Target, a bacterial copper chaperone: MAEANFTFTVEGMHCSGCANLVRSILEDDVEGVTKAVVDLDRKEVEITAEDGTFNQQNAAEIMVKNGYKLV

Starting minibinder: PNLRAELRARAPHLTSARDYRVLRMIDRADRKMERAVDARSKRALRAALDDAYAVVRDLRSQRLSSAEMDMFNDFQNAVVEYRRIAKQLP

Backbone model:
């Protein structure tokens, strides 16, 4: 299965607890995501995901539901 | 999760009404999650997590004091642990 990397900005991510929750949501609740790596300084997350399964809009909806906005 | 102990340790050092309001908001959400775990109810824990996410949404949109940010940080780490527990429940 082909995997691809995606990079997004996460609104409101200012602390280590924020990073941990963002990673947990992406890895556990978003279909296709295999790994999420957070860069707090840049307010970014790099997502490794199955290319045919990962849906950015679905990920954004799940993130908002769980407390964070993916832009 | 040890969030209650962390909050109790911080409470004597809080100096503003808002600090205490944030503590109470977090404590209330944590107790709901804790009760759901005690009942071993995945459904109740998912509902409690929904309430916890609302607290996260509210607090992340505010300018928090250092003490409030520390409590918010601890709260989010606890939420991560409760999410793990929810996955393990039947």
């Amino acid at each position: 299965m082909a995997e691809a990397n995606f990079t997004f900005t996460v609104e409101g991510m200012h602390c280590s607890g924020c990073a941990n929750l963002v990673r947990s949501i992406l890895e556990d609740d978003v279909e296709g995501v295999t790994k999420a790596v957070v860069d707090l300084d840049r307010k970014e997350v790099e997502i490794t995901a199955e290319d045919g399964t990962f849906n950015q809009q679905n990920a954004a909806e799940i993130m908002v539901k769980n407390g964070y906005k993916l832009v | 999760p040890n969030l209650r102990a962390e909050l109790r340790a911080r409470a004597p050092h809080l100096t503003s009404a808002r600090d205490y309001r944030v503590l109470r908001m977090i404590d209330r959400a944590d107790r709901k999650m804790e009760r759901a775990v005690d009942a071993r109810s995945k459904r109740a824990l998912r509902a409690a997590l929904d309430d916890a996410y609302a607290v996260v949404r509210d607090l992340r949109s505010q300018r928090l004091s250092s003490a409030e940010m520390d409590m918010f940080n601890d709260f989010q780490n606890a939420v991560v642990e409760y999410r793990r527990i929810a996955k393990q429940l039947p």

The site comprised a target loop bearing His14 and Cys15, a helix running from Ser16 to Asp29, and a neighbouring stretch from Val64 to Tyr68. The binder faced it with its third helix (residues 53 to 60 at the interface) and its fourth (69 to 87). All structures and effects were computed, and none was measured by experiment.

Each variant carried mutations in the binder and was compared with the baseline, the best design up to that point. Mutations were carried forward only where stated.

## Variant 1: position 83

The arginine 83 to asparagine variant looked like a far worse binder than the baseline in the prediction. Arg83, on helix 4, had hydrogen-bonded to the target's Ser24, packed against Ile25 and formed a salt bridge with Asp29. With asparagine, no reliable binding arrangement emerged, probably because it lacks both the reach and the charge.

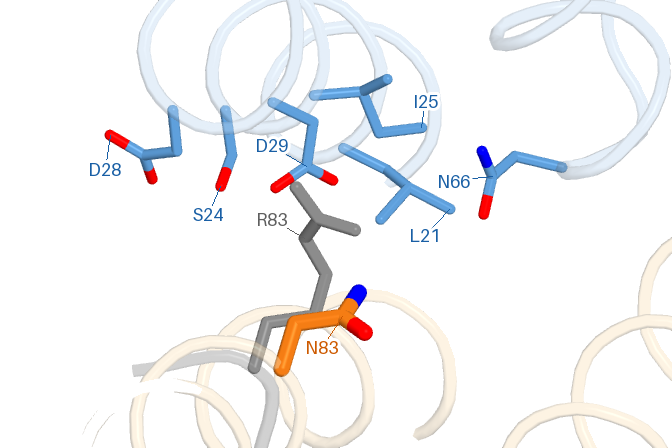
Arginine 83 to asparagine near target Ser24, Ile25 and Asp29, with the old side chain gray, the new one orange and target residues blue. Throughout, dashed lines are the polar contacts of just the one model drawn; the text counts only contacts that most of the models share.

## Variant 2: positions 60 and 72

Once arginine 60 to leucine and phenylalanine 72 to tyrosine were introduced, the predicted interaction persisted essentially unaltered. Leu60 gave up arginine's hydrogen bond to the target's Gly67 backbone, but still lay against Gly67 and Tyr68 and added Gly12. Tyr72 only grazed the target, where phenylalanine had made no lasting contact.

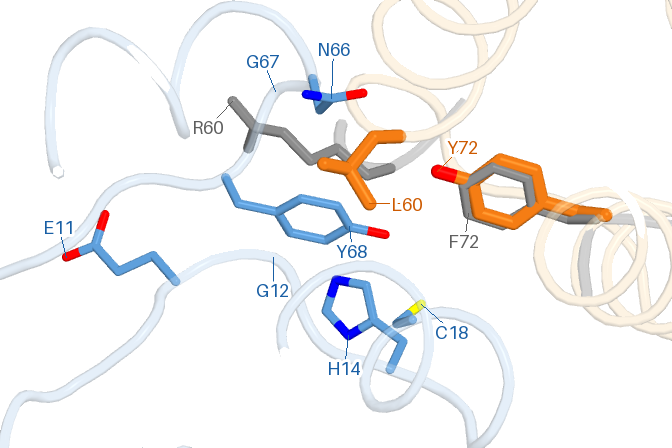
Arginine 60 to leucine and phenylalanine 72 to tyrosine, with target Gly12, Cys18, Gly67 and Tyr68.

## Variant 3: positions 76 and 83

Between the baseline and the variant combining glutamine 76 to phenylalanine with arginine 83 to valine, the better predicted binder was the baseline, by far. Gln76 had rested on the target's Gly17 and Cys18 and hydrogen-bonded to Tyr68. Neither new side chain can form hydrogen bonds, and the complex could not be modelled with confidence. Either mutation might have been responsible.

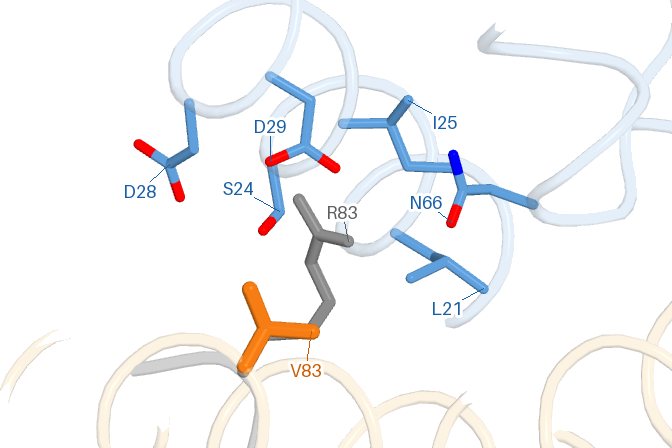
Arginine 83 to valine, laid onto the baseline's pose, near target Ser24 and Asp29.

## Variant 4: position 87

For lysine 87 to tyrosine, the computed verdict was neutral. Near the end of helix 4, a salt bridge with the target's Asp28 gave way to hydrogen bonds with the Asp28 backbone and Asp29, apparently an even exchange.

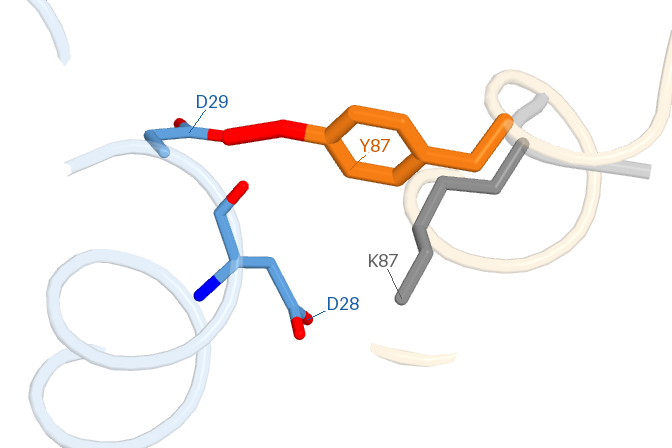
Lysine 87 to tyrosine beside target Asp28 and Asp29.

## Variant 5: positions 60 and 73

The variant with arginine 60 to asparagine and asparagine 73 to serine looked like a far better binder in the model, and became the baseline. Asn60 hydrogen-bonded to the backbone of the target's Asn66 instead of Gly67. Ser73 preserved the contacts with target Cys15 and Gly17 and added a hydrogen bond to Ser16.

The binder's Arg57, Met69 and Gln76 also gained packing against target Lys65, His14 and Leu21, respectively. Shorter side chains may have let the helices settle closer, although neither mutation was tested alone.

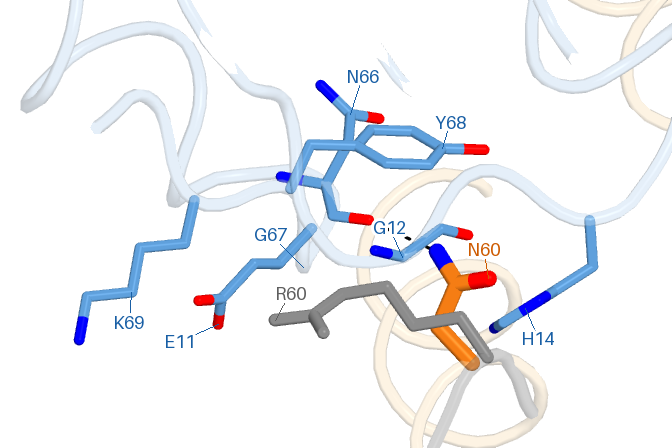
Arginine 60 to asparagine near target Asn66, Gly67 and Tyr68.

## Variant 6: positions 77 and 84

With asparagine 77 to glutamate and arginine 84 to methionine, the modelled interaction remained about as strong. Glu77 retained the hydrogen bond to the target's Asn20 and added some packing. Met84 removed a positive charge from beside target Arg23, with no evident net benefit.

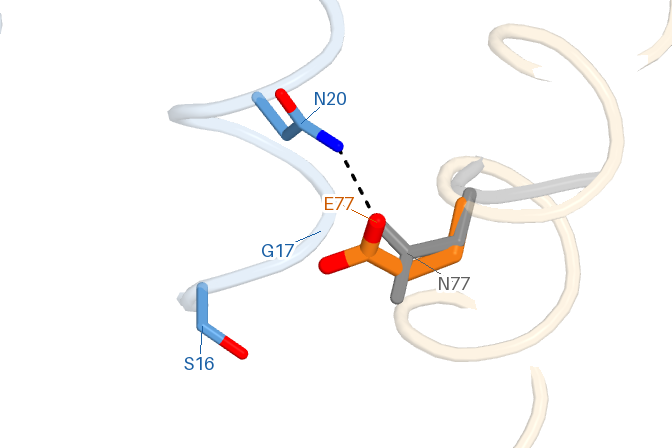
Asparagine 77 to glutamate near target Gly17 and Asn20.

## Variant 7: positions 60 and 79

Against the variant with asparagine 60 to serine and valine 79 to phenylalanine, the baseline was the better predicted binder. Ser60 lost the hydrogen bond to the target's Asn66 backbone, and binder Arg57 slipped off target Lys65 and Asn66. These losses along helix 3 seemingly outweighed Phe79's fuller contact with target Leu21.

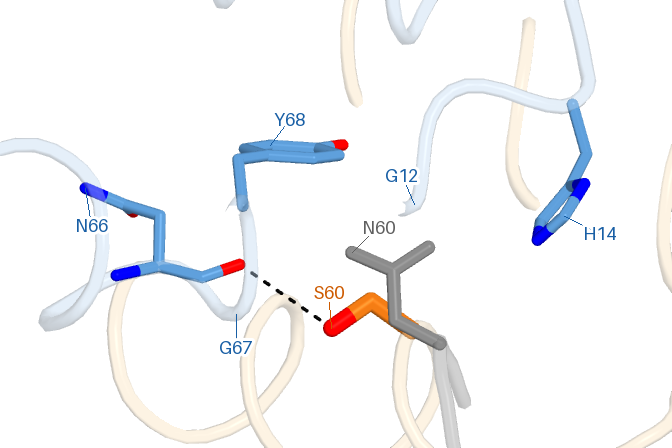
Asparagine 60 to serine near target Asn66, Gly67 and Tyr68.

## Variant 8: positions 69 and 84

Methionine 69 to threonine, together with arginine 84 to glutamine, was computed to be neutral. The shorter Thr69 merely brushed the target's His14 and Cys15, while Gln84 traded proximity to target Arg23 for a hydrogen bond with Asp28. A loss and a gain may have cancelled.

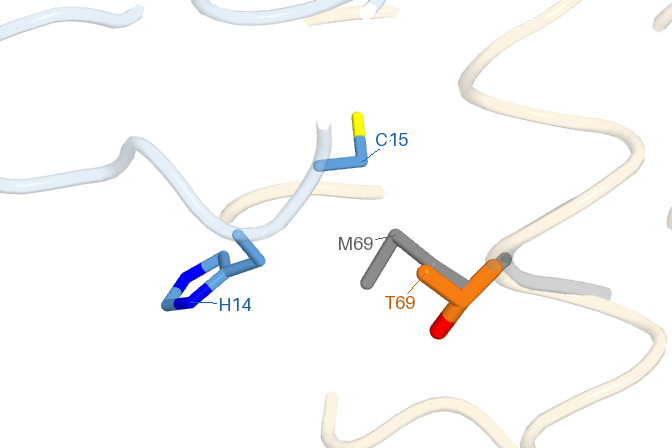
Methionine 69 to threonine beside target His14 and Cys15.

## Variant 9: position 83

The arginine 83 to leucine variant was predicted to be a far worse binder than the baseline. Leucine hardly reached the target's Leu21 and Ser24, and could replace neither the hydrogen bonds nor the salt bridge. Binder Asn60 also lost its hydrogen bond. As with asparagine, arginine's length and charge appeared to be missed.

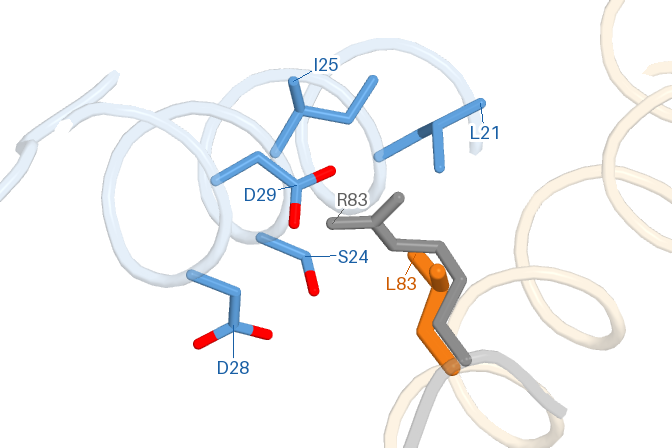
Arginine 83 to leucine near target Leu21, Ser24 and Asp29.

## Variant 10: position 62

Once glutamine 62 to arginine was introduced, the predicted interaction stayed much the same. This residue lay in the loop between helices 3 and 4, and neither side chain engaged the target consistently.

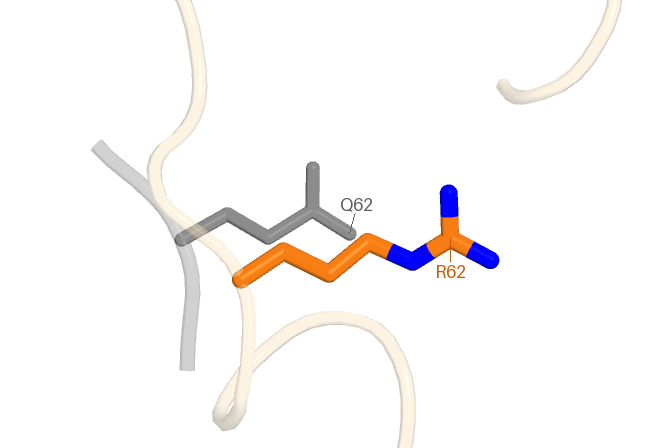
Glutamine 62 to arginine, with no target residue close enough to draw.

## Variant 11: positions 60 and 73

Of the baseline and the variant with asparagine 60 to glycine and serine 73 to glutamate, the baseline was expected to bind far better. Gly60 abandoned the target's Asn66 and Tyr68. The larger Glu73 still hydrogen-bonded to target Ser16, but lost the Gly17 backbone bond and the packing on Cys15. Both sites deteriorated, so the blame could not be divided.

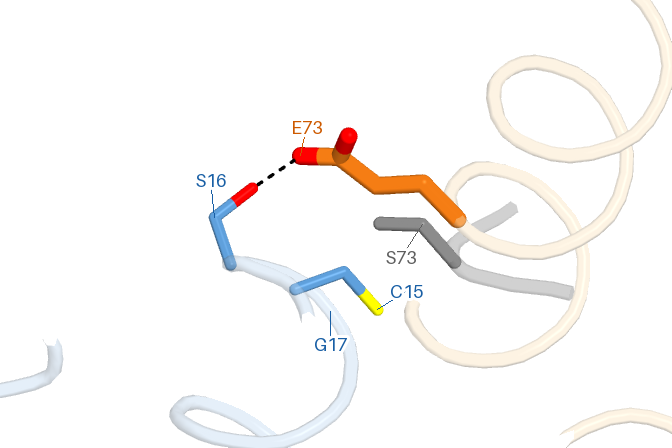
Serine 73 to glutamate beside target Cys15, Ser16 and Gly17.

## Variant 12: position 20

For tyrosine 20 to phenylalanine, the prediction was neutral. Neither ring, on the binder's second helix, held any contact with the target. Binder Asn60 switched its backbone partner from target Asn66 to Gly67 at no apparent cost.

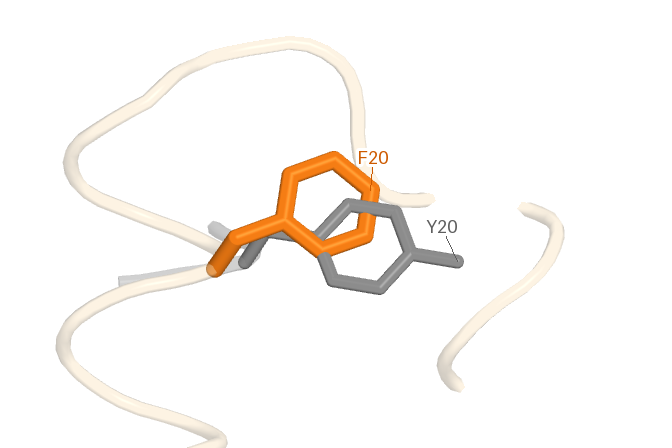
Tyrosine 20 to phenylalanine, with no target residue within drawing distance.

## Variant 13: position 53

The tyrosine 53 to glutamate variant looked like a far better binder in the model, and became the new baseline. On helix 3, tyrosine had leaned on the target's Asn66, whereas glutamate packed against Lys65. No salt bridge appeared, so a slimmer, more flexible side chain may simply have fitted better. This modest shift did not fully explain so large a gain.

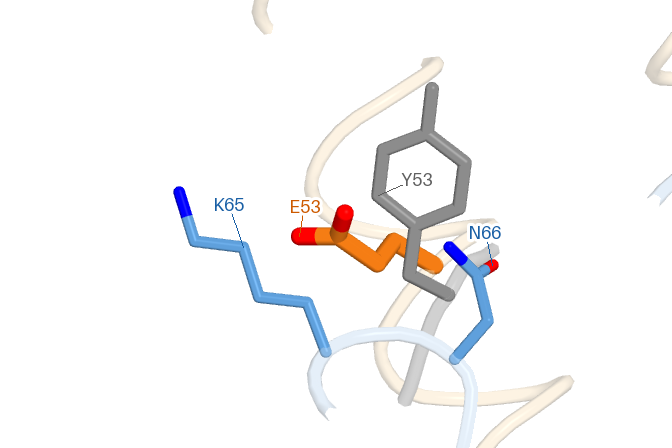
Tyrosine 53 to glutamate beside target Lys65 and Asn66.

## Variant 14: position 60

Once asparagine 60 to phenylalanine was introduced, the predicted interaction weakened sharply. The ring lay against the target's Gly12 and Gly67, forfeiting the Asn66 backbone bond and the Tyr68 contact, and binder Glu53 left target Lys65. Leucine had been tolerated here in an earlier pair, so the rigid ring was a likelier cause than hydrophobicity itself.

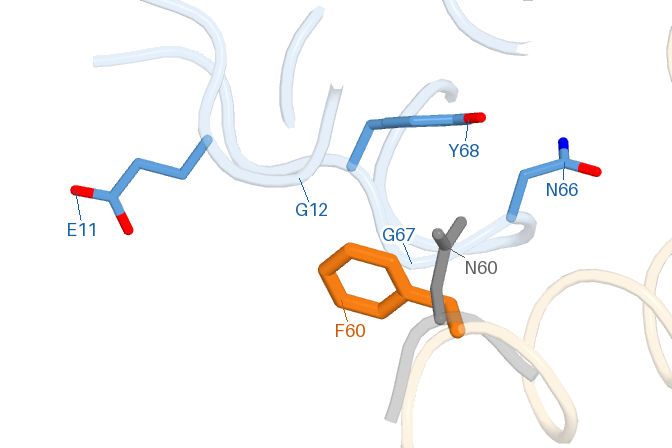
Asparagine 60 to phenylalanine near target Gly12, Asn66, Gly67 and Tyr68.

## Variant 15: positions 69 and 80

Between the baseline and the variant with methionine 69 to tryptophan and valine 80 to tyrosine, the prediction strongly favored the baseline. Trp69 lost contact with the target's Cys15, and Tyr80 with Leu21. Binder Ser73 and Arg83 each shed a hydrogen bond, suggesting that one or both rings displaced helix 4.

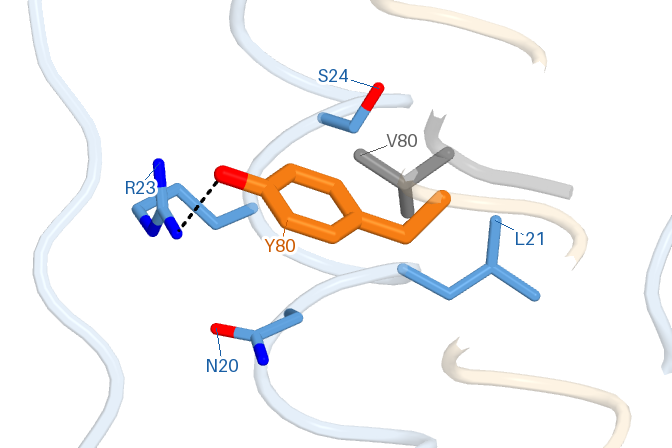
Valine 80 to tyrosine near target Asn20, Leu21 and Ser24.

## Variant 16: position 53

Glutamate 53 to arginine received a neutral computed verdict. Arginine kept the packing on the target's Lys65 and added Asn66. Since reversing the charge mattered so little, flexibility and contact with Lys65 seemed more important than electrostatic attraction.

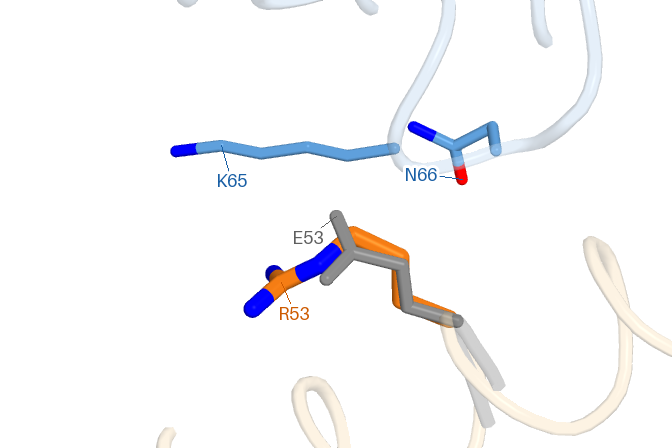
Glutamate 53 to arginine beside target Lys65 and Asn66.

## Variant 17: position 76

The glutamine 76 to arginine variant was predicted to bind far worse, and no dependable model of its complex emerged. Gln76 had nestled among the target's Gly17, Cys18 and Leu21 while hydrogen-bonding to Tyr68. That central space probably could not accommodate a longer, charged side chain.

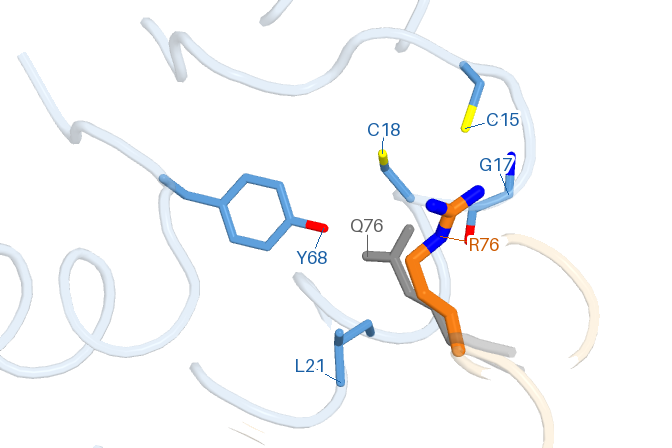
Glutamine 76 to arginine among target Gly17, Cys18, Leu21 and Tyr68.

## Variant 18: position 53

With glutamate 53 to tryptophan, the modelled interaction weakened greatly. Like the original tyrosine, tryptophan rested on the target's Asn66 instead of Lys65, and binder Val56 lost its own contact with Asn66. Both results suggested that aromatic bulk fitted poorly here.

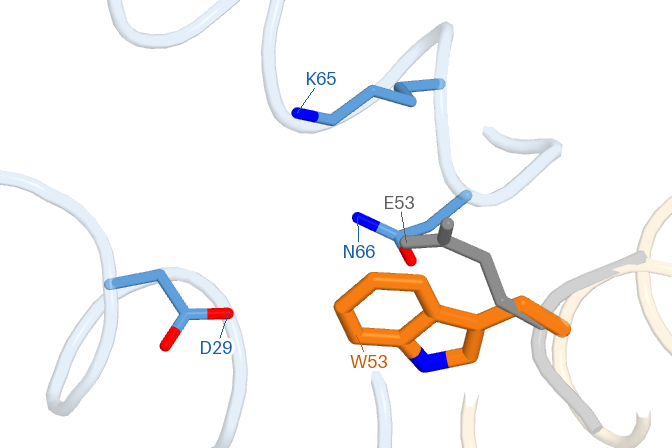
Glutamate 53 to tryptophan beside target Lys65 and Asn66.

## What the predictions favored

The best design combined tyrosine 53 to glutamate, arginine 60 to asparagine and asparagine 73 to serine. It had a confidently modelled interface and was predicted to bind far better than the start.

Final sequence: PNLRAELRARAPHLTSARDYRVLRMIDRADRKMERAVDARSKRALRAALDDAEAVVRDLNSQRLSSAEMDMFSDFQNAVVEYRRIAKQLP

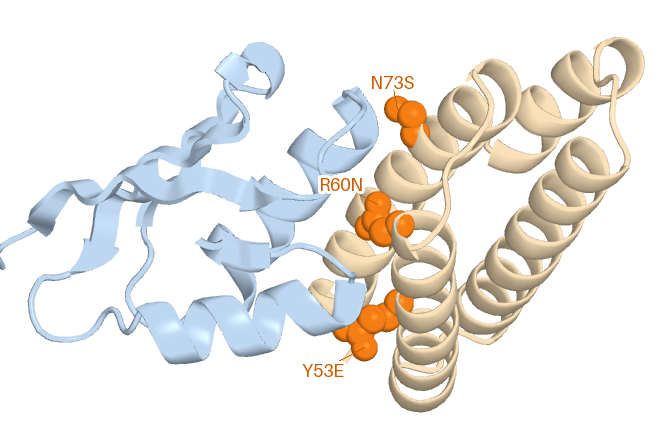
The final complex, with the target pale blue, the binder pale orange and the mutated side chains as orange spheres.

On binder helix 4, the predictions favored two anchors: Gln76, bonded to the target's Tyr68, and Arg83, reaching target Ser24, Asp28 and Asp29. Compact Ser73 and Val80 sat well against the target's helix, though they were varied only in paired mutations. On helix 3, the preference was for a flexible side chain of either charge at 53, against target Lys65, and for asparagine at 60, bonded to the target's backbone.

Binder positions 77, 84 and 87 tolerated the changes tried, as did 20 and 62 outside the interface. The predictions argued against shorter, uncharged residues at 83, arginine at 76, and aromatic rings at 53 or 60.